Minibinder design against a YbhB/YbcL family protein

The target was a YbhB/YbcL family Raf kinase inhibitor-like protein from Alphaproteobacteria.

Target sequence: MRWTGKPRDSGGCHHAAMSDAFGDNEAVPVKFTKDGYNTSPPFSWGGLPDGTRELALVFEGVTPATHEPWVHWLVYKIPADAEDLPSGFKHAREPEEPMHVLQGSNGLGNVGYDGPSGTVGRTYRYRIRLFALDRAMDLEPGLDWKTFERAIKGHVLDQAELHARYERPG

Starting binder: PARVRKLNPRVVEMVVDGESYLLDDEQAMNVIMDAMNEEDIGTEEEWNAVLLALIAEQGVTPASEEERREALAQ

Predicted starting complex, target first:
């Protein structure tokens, strides 16, 4: 049983995000990293707020410092009736497989997923945020995070978080 | 502030302290990930200094105007 919802509300089950590939605060398997196949991980969710029209997901590198997070993956226009996001999206603006979605520009400037990497023996931390949006957003593919974040401001009904780590095998 | 953008499919530009550095995806990712793993970075100046040190560890020196122009033309 996995619970990854935000602790904003003392009262009950809320929007939760999880992955079949790793648990909250667990390691990202190497196949989903640049040390493996660089495959986008799968995600699933439950407890979406009433009125949810679309979802969006951002996979980001985070640090204890106050520097802004670094984006590994932005995916949006996820259908509200979907219960999961399959693994295996390729670099494409509007992939049809494994699901029809839009992908944004990541921190390298590529459109799509570029997974964890780093120096052997160091531990890196990640946060996955899932946004429930109150409308179908009329947005172009390929947006960077700042542009996307501005476009959805005021339209987020709820968000859920999942945390992960990666340590490059030695 | 430091900026990262893709100039062409093979080249990432990092602009740090007004100088342009051209890296491939692996180099750029290593620089960013290692910079984000540094503790006690509290200012933009400290962040930029860490980036510059890590870029130098990749063996990358500032790009000439010609190199930048050539990359943009790809």
């Amino acid at each position: 049983m996995r619970w990854t919802g935000k602790p904003r509300d003392s009262g009950g089950c809320h929007h939760a995000a999880m992955s079949d590939a790793f648990g909250d605060n667990e390691a990202v398997p190497v196949k989903f990293t640049k040390d493996g196949y660089n495959t986008s991980p799968p995600f699933s969710w439950g407890g979406l707020p009433d009125g949810t029209r679309e979802l969006a997901l951002v996979f980001e590198g985070v640090t204890p410092a106050t520097h802004e997070p670094w984006v590994h993956w932005l995916v949006y226009k996820i259908p509200a009736d979907a219960e999961d996001l399959p693994s295996g999206f390729k670099h494409a603006r509007e992939p049809e497989e494994p699901m029809h979605v839009l992908q944004g520009s990541n921190g390298l400037g590529n459109v799509g997923y570029d997974g964890p990497s780093g120096t052997v023996g160091r531990t890196y931390r990640y946060r996955i945020r899932l946004f429930a949006l109150d409308r179908a957003m009329d947005l172009e593919p390929g947006l960077d995070w700042k542009t996307f974040e501005r476009a959805i401001k005021g339209h987020v009904l709820d968000q859920a978080e999942l945390h992960a780590r990666y340590e490059r095998p030695g | 502030p430091a900026r990262v953008r893709k100039l062409n499919p093979r080249v990432v530009e990092m602009v740090v302290d007004g100088e342009s550095y051209l890296l491939d995806d692996e180099q750029a990712m290593n620089v960013i990930m290692d910079a984000m793993n540094e503790e006690d970075i509290g200012t933009e100046e400290e962040w930029n200094a860490v980036l510059l040190a890590l870029i130098a560890e990749q063996g990358v020196t500032p790009a000439s105007e010609e190199e930048r122009r050539e990359a943009l033309a790809q």

All structures and binding outcomes here are computed predictions, and none comes from an assay.

1. The binder was altered by M29H, and its predicted grip on the target loosened. M29, in the binder's first helix, had touched target K34, W70, H72, L108, D114 and S117. Histidine kept only K34 and D114, suggesting that its rigid ring fitted this site less well than the flexible methionine.

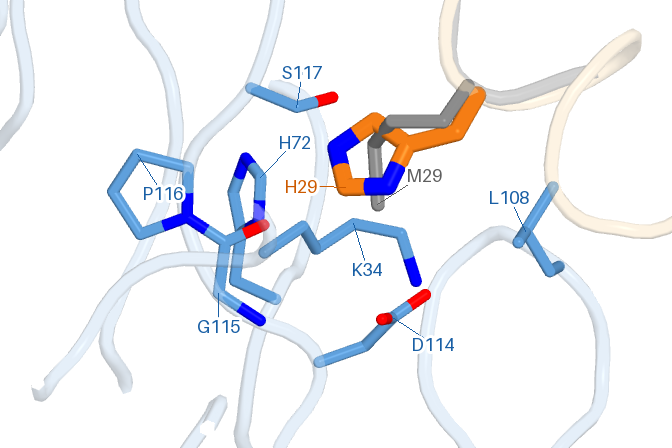
M29H beside target K34, H72, L108 and D114, with the old side chain gray, the new one orange and target residues blue. Here and below, any dashes link polar atoms that lie close in one sampled model; the text goes by what most predictions agree on, which may be fewer bonds.

2. I'd call K6R+M29D a winner for predicted binding, and it became the current lead. In the binder's first strand, R6 kept lysine's contacts with target G109 and N110 and added a hydrogen bond to the L108 backbone. D29 traded methionine's broad contact for hydrogen bonds to target W70 and S117. These new bonds may have outweighed the loss of others, including binder E38's salt bridge to target R122, but neither mutation could be credited alone.

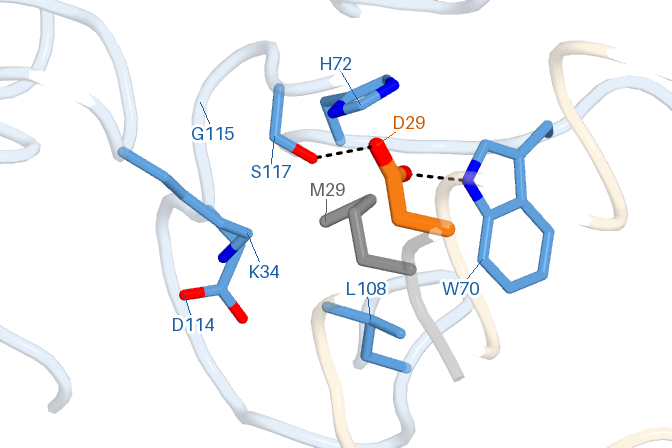
M29D among target K34, W70, H72 and S117.

3. The D29E mutant, built from the current lead, was predicted to be the weaker binder. Glutamate kept the hydrogen bond to target S117 and formed a salt bridge with K34, but lost the bond to W70 and approached the negatively charged D114. Aspartate's shorter reach apparently suited the site better.

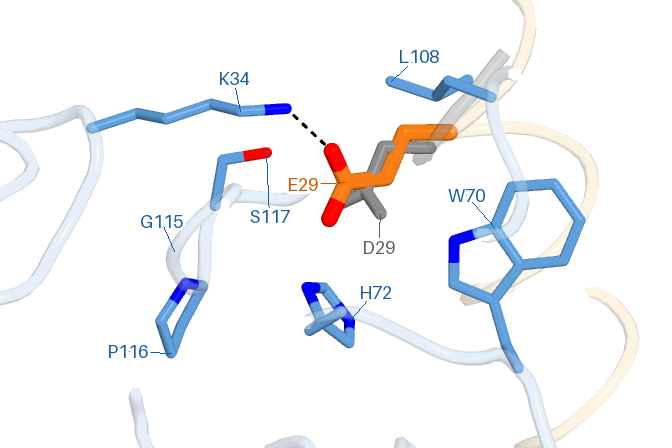
D29E near target K34, W70 and S117.

4. With D25V, the binder ranked far below the current lead in predicted binding. D25, in the first helix, had rested against target L108 with its charge close to D114, so a nonpolar replacement might have seemed attractive. The mutant could not be placed reliably on the target, however, and the old contacts did not explain so large a drop.

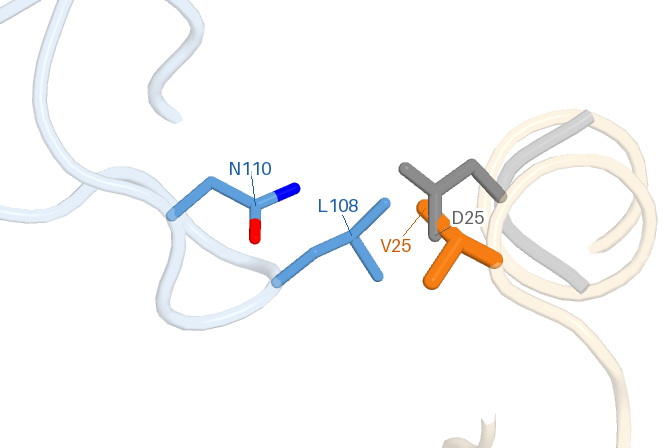
D25V next to target L108 and N110.

5. Against the target, the W47L form was predicted to perform worse than the current lead. W47, in the binder's second helix, had leaned against target H67, whereas leucine found no lasting partner. The large aromatic ring was probably needed to reach that loop.

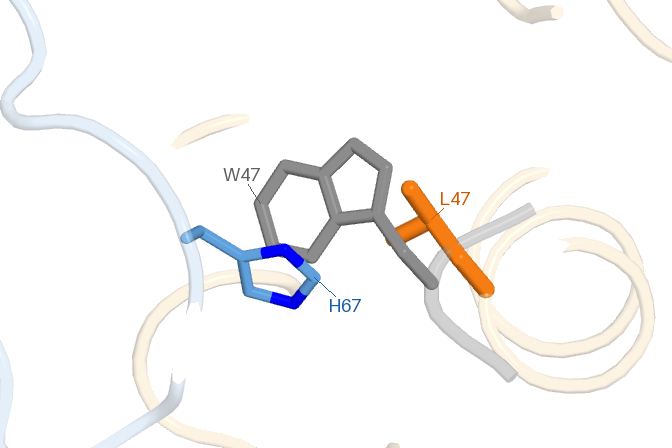
W47L with target H67.

6. On a quick pass, D25N+D29L+N37T seemed to hurt predicted binding badly. The mutations removed the charge beside target L108, the carboxylate that bonded to W70 and S117, and the amide that lay against Y124 and bonded to the T123 backbone. No trustworthy bound arrangement emerged, so the damage could not be apportioned.

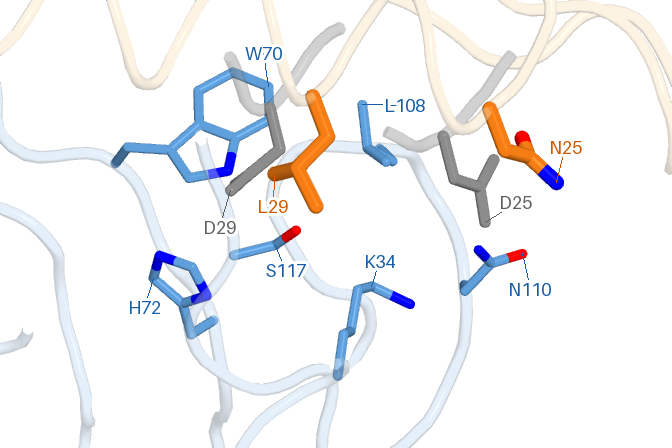
D29L and D25N near target W70, L108, N110 and S117.

7. The binder was altered by E26R, which tightened its predicted grip and gave a new lead. E26, in the first helix, had formed a salt bridge with target R168. Arginine instead paired with target D35 and hydrogen-bonded to the K34 backbone, while binder D29 gained a bond to the target S117 backbone. These gains apparently outweighed having a positive charge near R168.

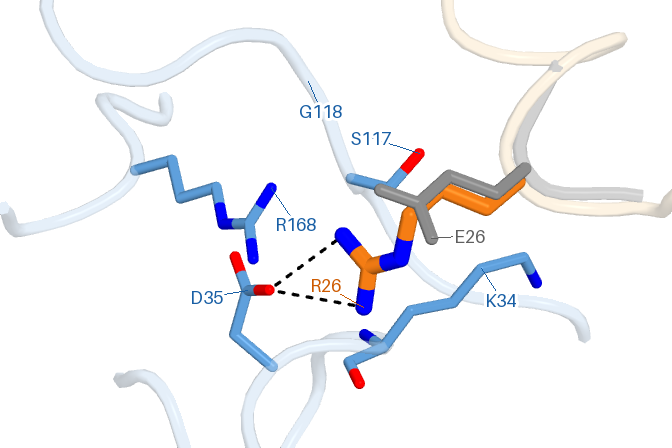
E26R among target K34, D35 and R168.

8. I'd call N30D+I32G+D34N a heavy loser for predicted binding. Along the first helix, D30 exchanged asparagine's bonds to target S117 and G118 for bonds to T119 and Y124. G32 gave up most of isoleucine's contact with target W70. N34 hydrogen-bonded to target R122 and Y124 but lacked aspartate's salt bridge to R122. The lost packing, the lost charge pair and glycine's tendency to weaken helices could each have contributed.

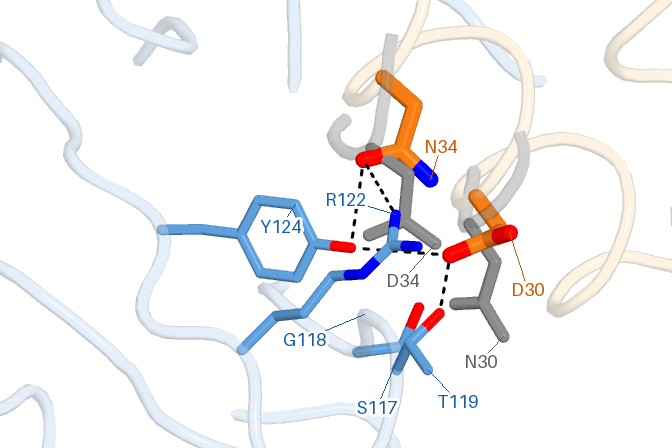
D34N and N30D near target S117, T119, R122 and Y124.

9. The D34Y+M36K+L54Q mutant, built from the current lead, was predicted to be a much weaker binder. Y34 merely rested against target T119, without aspartate's hydrogen bonds or its salt bridge to R122. M36, in the first helix, had fitted against target G61, T63 and W70, whereas lysine only grazed the surface, perhaps because its charge suited this uncharged patch poorly. Position 54, in the second helix, had no persistent target contact before or after. The first two mutations were the likelier causes, though neither was isolated.

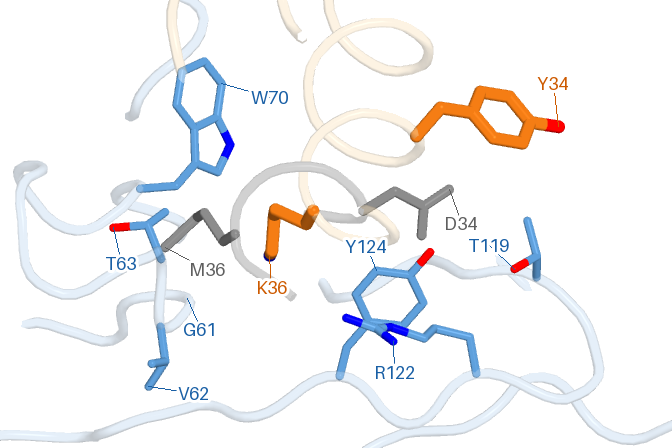
M36K and D34Y near target G61, T63, W70, T119 and R122.

10. With N30T+M36I+N37Q, the binder ranked above the current lead in predicted binding and replaced it. T30 touched target G118 without asparagine's hydrogen bonds. I36 lay against target G61, V62 and T63, gaining V62 and giving up W70. Q37 stayed against target Y124 but lost the bond to the T123 backbone. With hydrogen bonds lost, the contacts offered no clear reason for the improvement.

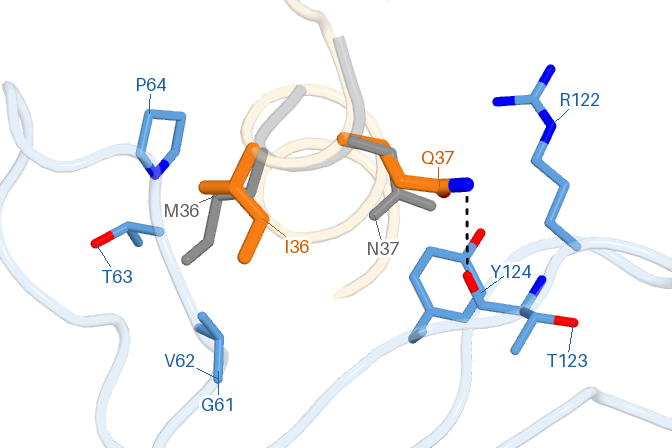
M36I and N37Q beside target G61, V62, T63 and Y124.

11. Against the target, the R6W+D34S+I41N form was predicted to perform far worse than the current lead. W6 touched target L108 and G109 but lost arginine's hydrogen bonds to L108 and N110. S34 bonded to target R122 and Y124, without the salt bridge or the bond to T119. Binder loop position 41 only brushed the target, at H67 before and P64 after. The polar losses at positions 6 and 34 were plausible causes, but could not be separated.

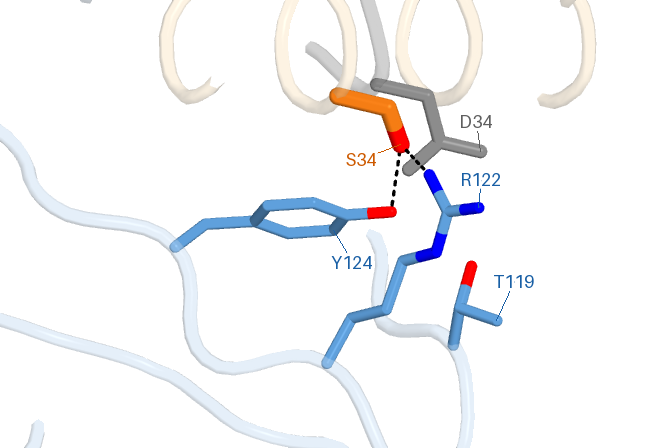
D34S with target T119, R122 and Y124.

12. On a quick pass, R26H+D29R+I32F seemed to hurt predicted binding severely. H26 lost arginine's links to target K34 and D35. R29 formed a salt bridge with target D114, but sat near the positive K34 and lost the hydrogen bonds to W70 and S117. F32 remained against W70, as isoleucine had. As with D29E, a new salt bridge at position 29 was not enough to produce a gain.

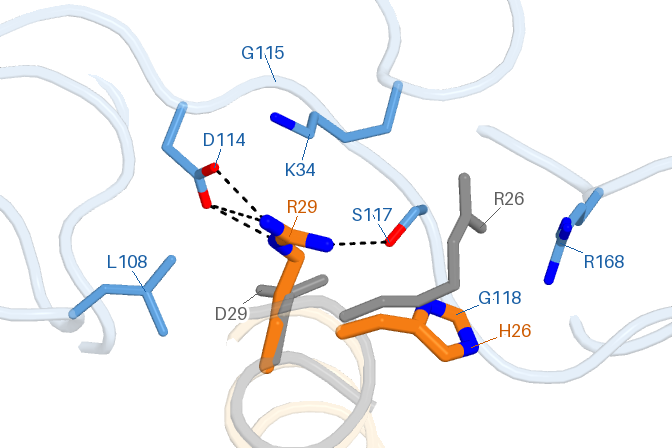
D29R and R26H near target K34, D114, S117 and R168.

13. The binder was altered by I32V+M33I, and its predicted grip loosened. V32 still touched target W70. M33, in the first helix, had reached target G61, W70, Y124 and Y126, while isoleucine retained only the tyrosines. The shorter, branched side chains may have filled this aromatic site less completely, although their separate effects were unknown.

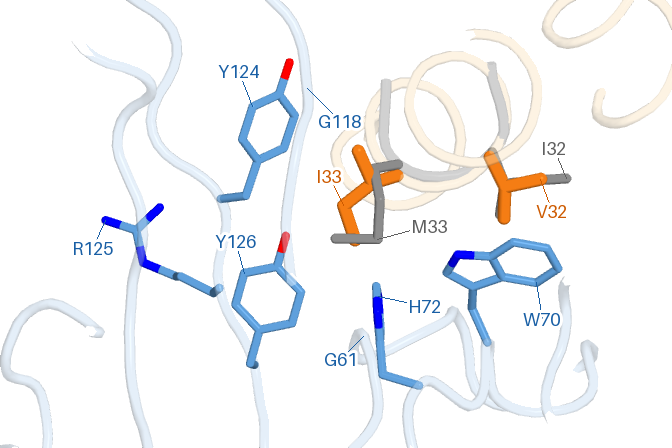
M33I and I32V among target G61, W70, Y124 and Y126.

14. I'd call I36M neutral for predicted binding, and the current lead kept I36. The restored methionine lost target G61, kept V62 and T63, and reached T66, P69 and W70, with a backbone hydrogen bond to T63. That wider contact brought no clear benefit. The tie suggested that the gain from mutant 10 owed more to N30T, N37Q or both than to M36I.

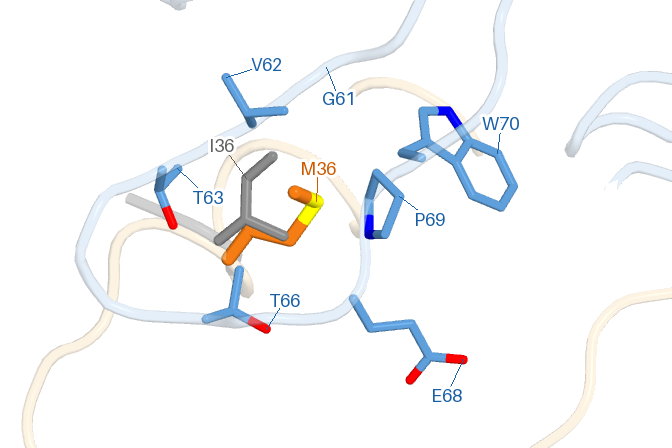
I36M near target V62, T63, T66, P69 and W70.

15. The V12F+I32A mutant, built from the current lead, was predicted to be the weaker binder. V12, in the binder's second strand, had only skimmed target L108, whereas phenylalanine lay against both L108 and W70. A32 still touched W70, but binder V4 no longer did. The added ring may have crowded V4, or alanine may have covered W70 too thinly.

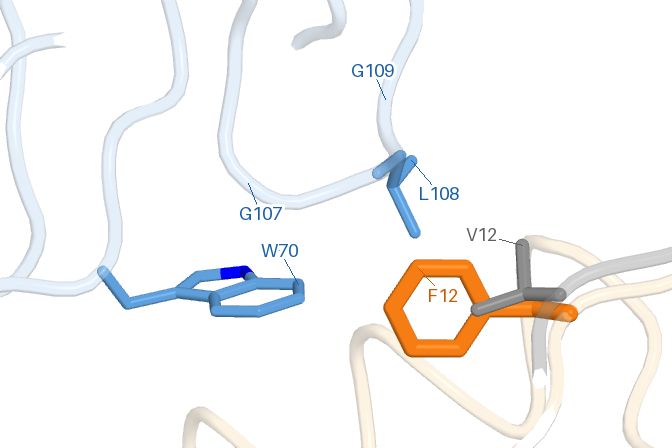
V12F beside target W70 and L108.

The best design overall was mutant 10, which carried K6R+E26R+M29D+N30T+M36I+N37Q. It was predicted to bind far better than the starting design, with a confidently modelled interface.

Final binder: PARVRRLNPRVVEMVVDGESYLLDDRQADTVIMDAIQEEDIGTEEEWNAVLLALIAEQGVTPASEEERREALAQ

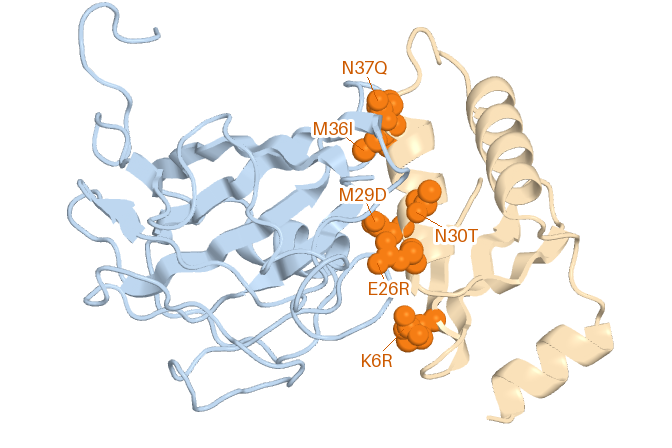
The whole final complex, with the target pale blue, the binder pale orange and the side chains that differ from the start as orange spheres.

The predictions favored an interface carried mainly by the binder's first helix, with nonpolar side chains over the target's aromatic residues. Binder I32 and V4 covered target W70, and the long, flexible M33 reached from W70 to Y124 and Y126. Isoleucine and methionine served about equally at position 36, beside target V62 and T63. From the second helix, the large ring of W47 reached target H67.

Around this core, the predictions favored well-placed polar groups: a short carboxylate at binder position 29 for target W70 and S117, arginine at 26 for target D35 and the K34 backbone, and aspartate at 34 for target R122, T119 and Y124. Binder D25 was worth keeping despite its nearness to target D114. R6, T30 and Q37 belonged to improved mutants, but were never tested singly.

The predictions argued against valine at binder position 25, histidine or glutamate at 29, and leucine at 47. Replacing D34, shrinking I32, branching at 33 and placing a charge at 36 also appeared only in poorer mutants, but always alongside other mutations, so the case for avoiding them was less certain.